# Reshaping a nanobody against a bacterial CdiI immunity protein

The target is a bacterial CdiI immunity protein domain-containing protein: MQENFKIHFPLTYQLLGAWFSDADYEDLSDQEIINEYKKVSKSERLASLIREMNIILQIKNIDKDYISKLSNVYFEGRNDLFQWLNELYTYLTED

The starting binder is a nanobody (VHH): EVQLVESGGRLVRTGGSLRLSCAASGFTDEIDVMGWFRQAPGKEREVVAAIIIPPDNPWHADSVKGRFTISRDNAKNTVYLQMNSLKPEDTAVYYCAALVWDEETLTLSIYWGQGTQVTVSS

Here is the predicted structure of the unmutated complex.
């Protein structure tokens, strides 16, 4: 699945790999990072990201260690990964 | 709506093979994901394999890689799960699922089949 993650979930790949792994955002909370992403994203791009995250959260077909390496975020277990993704999803769908 | 009918579950010996099928009907052009989940006694339902329809690429859980293969017949809106080298721990009710995305409401709907029992004896 890791070799196919970028193919299936390109916007999630970009969010985690470019926004959450970026040292320039290290002083921002997760919610603040998501709010910046929303400010610069067109509505079609945001809708497509929300679709990707709905699929991920429903089928849970992703590897914890792969996502940890991509995002530079530590997860103790798979439950922690999906709780975190669910928080990001909540911030994406607010307002 | 989408309706799903599974078939093929039965009792097989360890090391045996079984093929499950799931036929979808209704508004099938809107399906974004088709897949197989399973639920063993006392456990939560878990994904086994799925096809994310664009680009129609199969995925398999690590516990079944190399043994199970999901495939889809797009012309008949049918997905299959070929199960080889079956183990007692594969014993479960297997459910077909279809996920439908609504771009206007930004919601994902999930439709389940009735389930088909697979039992793998020692």
């Amino acid at each position: 699945m890791q070799e196919n993650f970028k193919i299936h979930f390109p916007l999630t790949y970009q969010l985690l790999g470019a926004w959450f792994s970026d040292a320039d955002y290290e002083d921002l909370s997760d919610q603040e990072i998501i709010n910046e992403y929303k400010k610069v994203s067109k509505s079609e791009r945001l809708a497509s990201l929300i679709r990707e995250m709905n699929i991920i959260l429903q089928i849970k077909n992703i590897d914890k260690d792969y996502i940890s390496k991509l995002s530079n975020v530590y997860f103790e277990g798979r439950n922690d990964l999906f709780q975190w993704l669910n928080e990001l999803y909540t911030y994406l769908t607010e307002d | 709506e989408v309706q799903l009918v599974e078939s093929g579950g039965r009792l097989v010996r360890t090391g045996g093979s079984l093929r499950l099928s799931c036929a979808a009907s209704g508004f099938t052009d809107e399906i974004d994901v088709m897949g197989w989940f399973r639920q063993a006694p006392g456990k939560e339902r878990e994904v086994v394999a799925a096809i994310i329809i664009p680009p129609d690429n199969p995925w398999h859980a690590d516990s079944v890689k190399g043994r199970f293969t999901i495939s889809r017949d797009n012309a008949k809106n049918t997905v299959y799960l070929q199960m080889n080298s079956l183990k007692p721990e594969d014993t479960a009710v297997y459910y077909c699922a279809a996920l439908v995305w609504d771009e206007e409401t930004l919601t994902l709907s999930i439709y389940w089949g009735q389930g088909t029992q697979v039992t793998v004896s020692s």

The site is largely helical. Along one target helix, nonpolar A47, I50, I55 and I59 are interspersed with charged R51 and polar N54 and Q58. The nanobody lays its CDR3 loop along this stretch, with help from CDR1, while CDR2 reaches target H8, F9 and N61.

All structures and binding effects here come from computation, not experiment. Residues are numbered sequentially along each chain rather than by an antibody scheme, and belong to the binder unless labelled as the target's. Each mutant is built on and compared with the best design so far, the incumbent.

## N57→S and W101→F

In CDR2, N57 rests against target H8. In CDR3, W101 covers target I50, R51 and N54. With both replaced by smaller residues, this binder is predicted to bind more strongly than the starting design, and it becomes the incumbent.

S57 hydrogen-bonds to target H8 through both side chain and backbone, while F101 keeps the packing on target I50 and R51. The new polar bonds or a better-fitting ring could explain the gain, but the pair cannot be separated here.

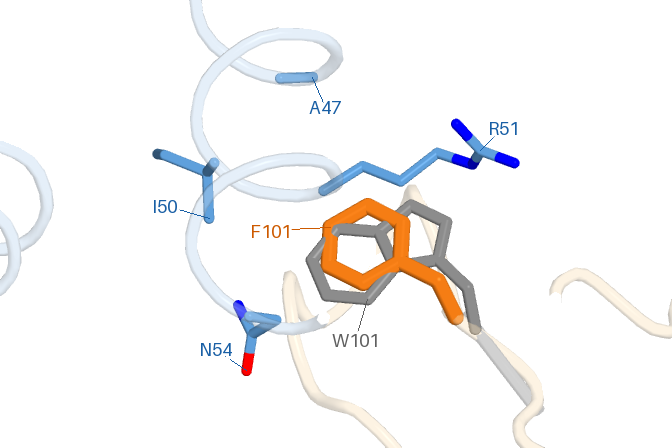
W101→F beside target A47, I50, R51 and N54, with the old side chain in gray, the new one in orange and target residues in blue. Here and below, any dashes link polar atoms that lie close in one sampled model; the discussion ignores those that don't recur across predictions.

## L108→R

L108 in CDR3 lies against target N54 and Q58, and arginine puts a long, positively charged side chain there. The predicted result is a large setback.

The mutant has no reliable modelled placement on the target, so its contacts cannot be read. Arginine may be too long or too costly to bury in this spot.

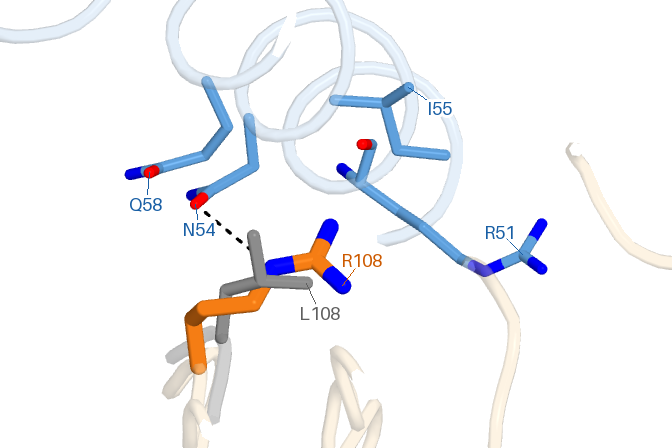
L108→R with target R51, N54, I55 and Q58.

## D32→W and P55→Y

D32 in CDR1 touches target R51 and forms a salt bridge with it, while P55 in CDR2 meets target I7 and H8. With aromatic residues at both positions, predicted binding stays about the same, and the incumbent stands.

W32 lies on target R51 and I55, and Y55 touches only target H8. I53 loses its backbone hydrogen bond to target R51, but E103 picks up a salt bridge to that arginine, perhaps compensating for the missing aspartate.

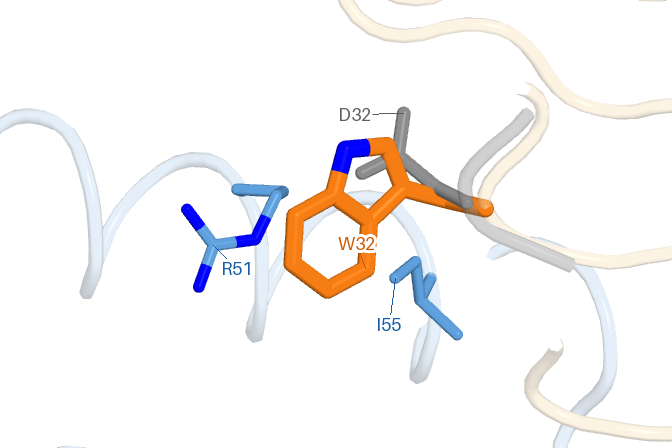
D32→W with target R51 and I55.

## F101→Y

F101 sits on target I50 and R51, and tyrosine adds a hydroxyl to its ring. This binder is expected to bind more weakly than the incumbent.

Y101 keeps both contacts and also reaches target N54. Nearby, L106 leaves target A47 and I50 for target T93 and a backbone hydrogen bond to target Y89. Accommodating the hydroxyl may shift the loop away from useful nonpolar packing.

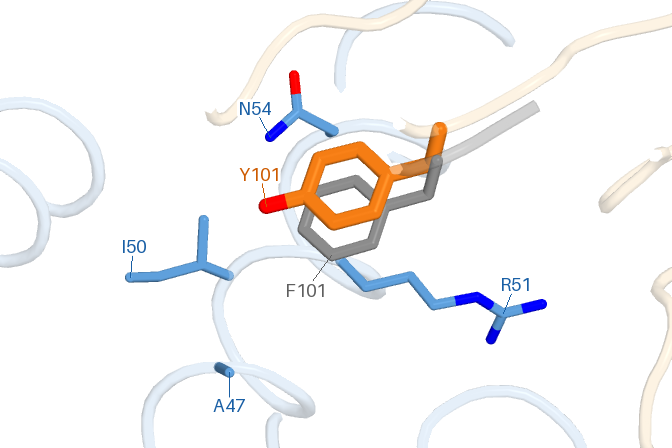
F101→Y with target A47, I50, R51 and N54.

## F101→H

Histidine puts a smaller, more polar ring where F101 meets target I50 and R51. In the prediction, this replacement is a setback.

H101 touches target R51 and N54 and hydrogen-bonds to the latter, as does the L106 backbone. However, it leaves target I50, while I53 loses its bond to target R51 and P55 parts from target I7. The new hydrogen bonds apparently do not repay those losses.

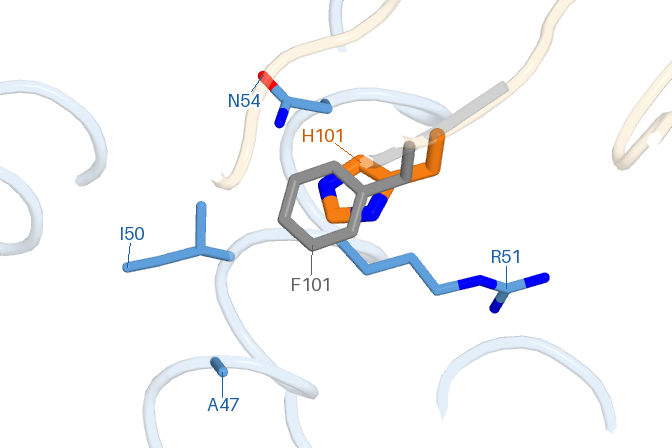
F101→H with target A47, I50, R51 and N54.

## F101→S

Serine removes the ring that F101 presents to target I50 and R51 altogether. For this mutant, modelled binding deteriorates sharply.

S101 makes no lasting contact with the target. W59 now reaches target M1 and the L106 backbone bonds to target N54, but neither seems to substitute for a broad nonpolar surface against the helix.

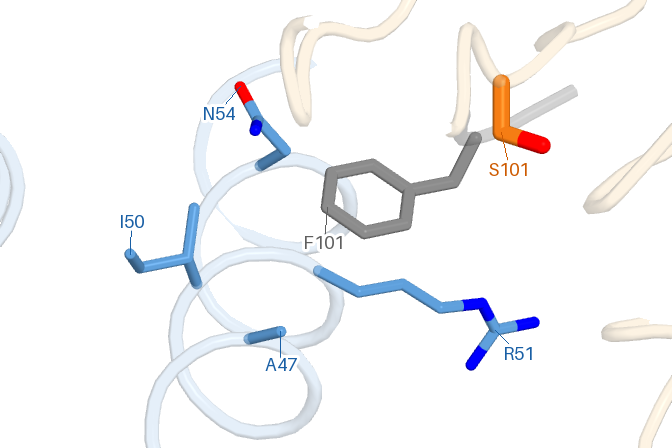
F101→S with target A47, I50, R51 and N54.

## D32→E and L106→W

Glutamate lengthens D32, the salt-bridge partner of target R51. Tryptophan enlarges L106, which rests on target A47 and I50 from CDR3. This binder is predicted to bind far more weakly than the incumbent.

No trustworthy bound arrangement emerges. The bulky indole might crowd the helix, or the longer acid might misalign the salt bridge, but neither replacement can be singled out.

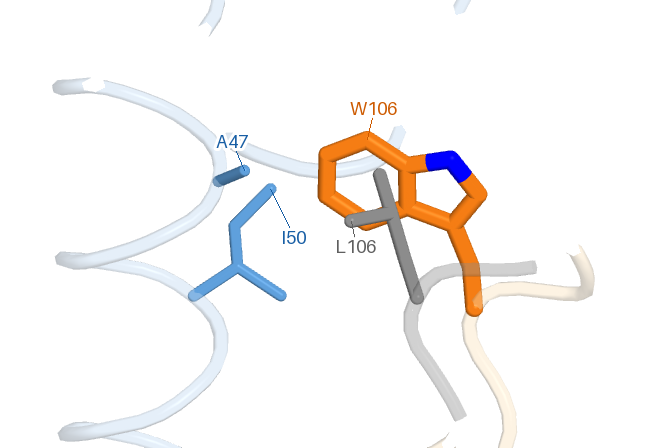
L106→W with target A47 and I50.

## W59→K and F101→W

W59 in CDR2 leans on target N61 and hydrogen-bonds to its backbone. It becomes lysine, while F101, on target I50 and R51, returns to tryptophan. The computed outcome is a setback.

K59 still touches target N61 but lacks the hydrogen bond. W101 regains target N54, while L106 loses target I50, and target R51 loses its packing with D32 and its bond to I53. Despite small gains elsewhere, the missing bond at 59 or the larger ring at 101 may be costly.

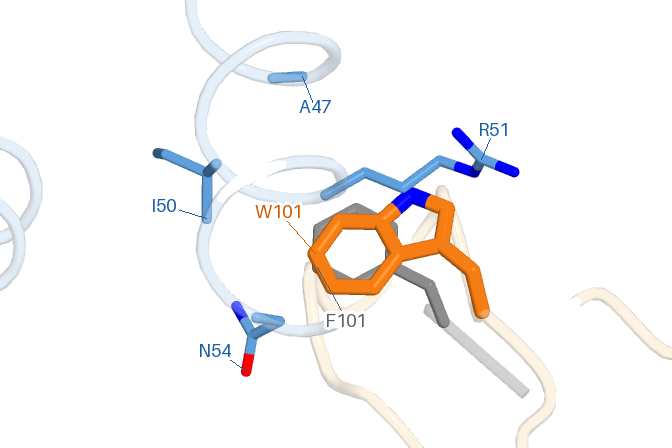
F101→W with target A47, I50, R51 and N54.

## I110→T

I110 in CDR3 contacts target Q58, and threonine is a smaller, more polar branched residue. Binding is predicted to persist essentially unchanged, and the incumbent keeps isoleucine.

T110 only grazes target Q58, which suggests that this particular contact contributes little.

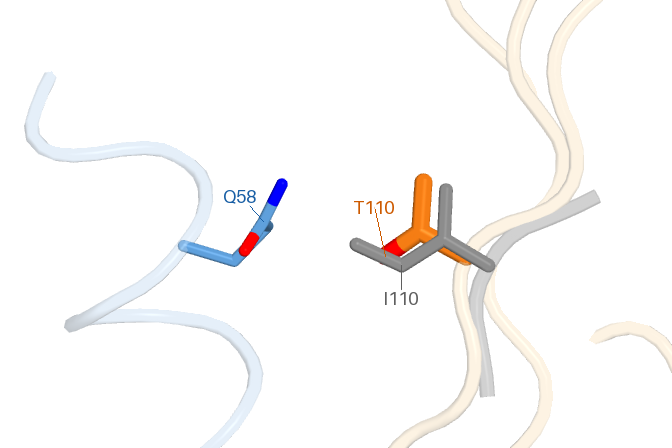
I110→T with target Q58.

## E103→Y

E103 in CDR3 has no consistent partner on the target, and tyrosine trades its charge for an aromatic ring. This binder is expected to bind more strongly than the incumbent, and the replacement is carried forward.

Y103 settles against target A47 and R51. A flat ring can cover both an alanine methyl group and part of a long arginine side chain, so the gain plausibly comes from extending the interface.

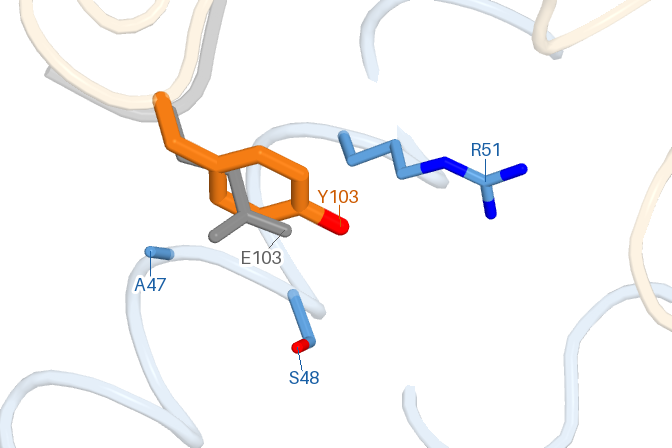
E103→Y with target A47, S48 and R51.

## L108→E

Glutamate brings a negative charge to where L108 meets target N54 and Q58. The prediction shows a large setback.

E108 retains only target N54, and P55 slips off target I7. Both charges have now fared badly here, suggesting that the position needs nonpolar bulk even though its neighbors are polar. A partly buried carboxylate gives up water, and this one gains no salt bridge in return.

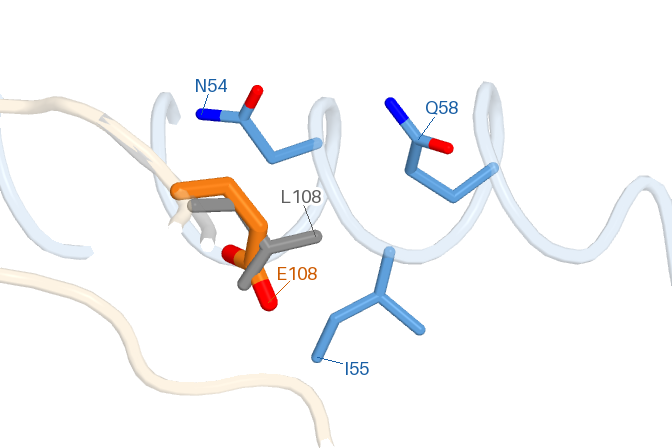
L108→E with target N54, I55 and Q58.

## V33→Y and I53→E

V33 in CDR1 touches target I55, and I53 in CDR2 hydrogen-bonds through its backbone to target R51. With a large ring at the first position and an acid at the second, computed binding deteriorates greatly.

Y33 contacts target I59 instead, as does framework F37, while W59 loses target I59 and P55 loses target H8. E53 keeps the backbone bond but forms no salt bridge. Tyrosine may be too large for valine's place, although the added charge could also be responsible.

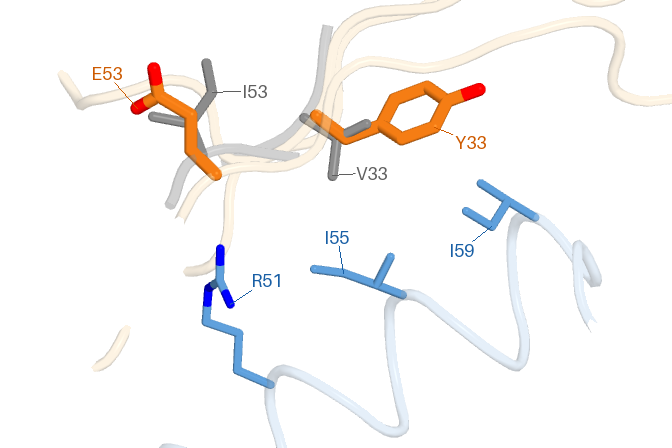
V33→Y and I53→E with target R51, I55 and I59.

## Y103→I

Y103 spans target A47 and R51, and isoleucine offers nonpolar bulk without a ring. This binder is predicted to bind more weakly than the incumbent.

I103 holds on to target A47 but not R51, while F101 gains target N54. Hydrophobicity alone seems insufficient without the reach to cover the arginine.

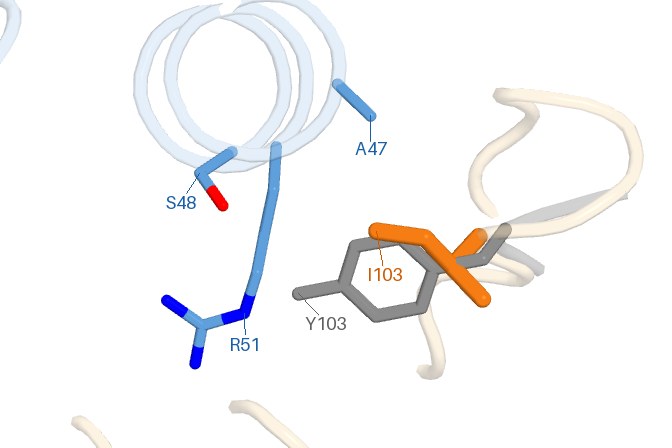
Y103→I with target A47, S48 and R51.

## Y103→T

Threonine puts a short, hydroxyl-bearing side chain where Y103 meets target A47 and R51. The modelled result is a setback.

T103 finds no stable contact with the target. Together with the isoleucine mutant, this points to tyrosine's size and flat ring as its useful features.

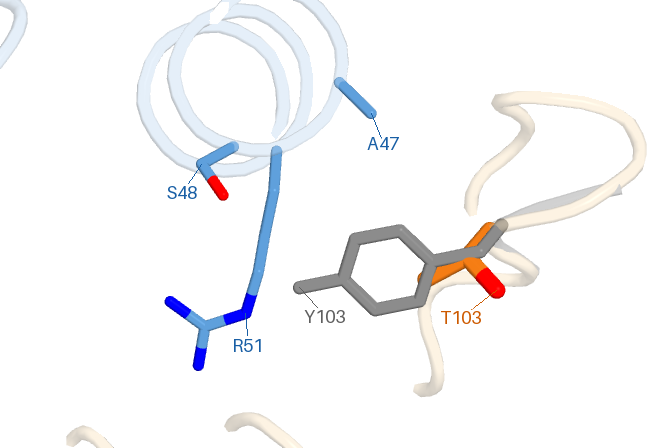
Y103→T with target A47, S48 and R51.

## I52→F

I52 in CDR2 nestles among target H8, F9 and I55, and phenylalanine is larger and aromatic. Binding is predicted to improve, making this mutant the incumbent.

F52 touches the same three residues, probably filling the space more fully beside the target's two rings. The surroundings adjust too: F37 gains target I59 and L99 gains target I55. These gains appear to outweigh the loss of I53's bond to target R51, P55's contact with target H8 and W59's with target I59.

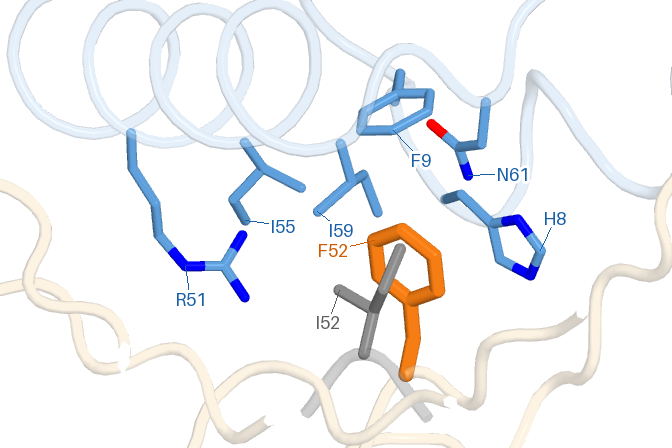
I52→F with target H8, F9, R51, I55, I59 and N61.

## F52→Y and L108→G

F52, against target H8, F9 and I55, acquires a hydroxyl. L108, now against target N54, I55 and Q58, is stripped of its side chain. The predicted outcome is a large setback, and the incumbent stands.

Y52 keeps target H8 and F9 and hydrogen-bonds to target N61, while G108 makes backbone hydrogen bonds to target N54 and Q58. Neither touches target I55. Losing the leucine is a plausible cause given the earlier mutants at 108, but the tyrosine's share is unknown.

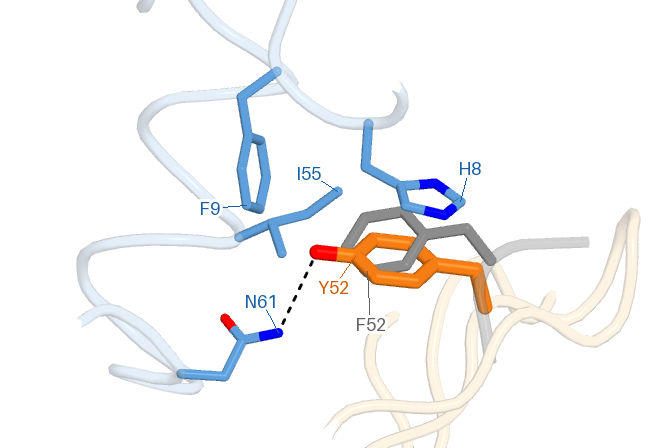
F52→Y with target H8, F9, I55 and N61.

## The final design

The best design overall carries I52→F, N57→S, W101→F and E103→Y: EVQLVESGGRLVRTGGSLRLSCAASGFTDEIDVMGWFRQAPGKEREVVAAIFIPPDSPWHADSVKGRFTISRDNAKNTVYLQMNSLKPEDTAVYYCAALVFDYETLTLSIYWGQGTQVTVSS

It is predicted to bind far more strongly than the starting nanobody, and its interface is modelled with confidence. Beyond the main helix, S57 and the P58 backbone hydrogen-bond to target N4, and framework H60 bonds to target E3. Framework D62 lies near target D63, a possible repulsion that none of these mutants tests.

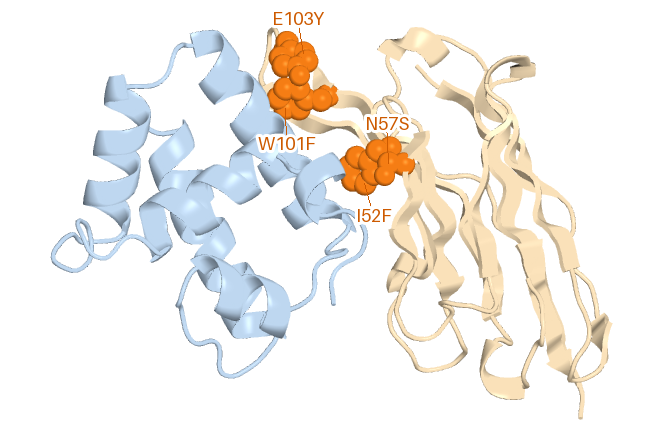
The whole final complex, with the target in pale blue, the binder in pale orange and side chains that differ from the start as orange spheres.

## What this target wants from a binder

The predictions favor well-fitted nonpolar and aromatic side chains along the target helix. Position 101 does best with phenylalanine over target I50 and R51, position 103 with tyrosine across target A47 and R51, and position 108 with leucine against target N54, I55 and Q58. At 52, phenylalanine suits the patch formed by target H8, F9 and I55.

Polar contacts surround this packing: S57 with target H8, W59 with the backbone of target N61, and D32 with target R51. Their individual value is less certain, because these positions change only in pairs. Position 110 appears tolerant, at least of threonine.

The predictions argue against charge at 108, more polar residues at 101, and shorter, nonaromatic ones at 103. Paired replacements also suggest caution about enlarging V33 or L106. Across these mutants, extra hydrogen bonds repeatedly fail to make up for lost nonpolar packing.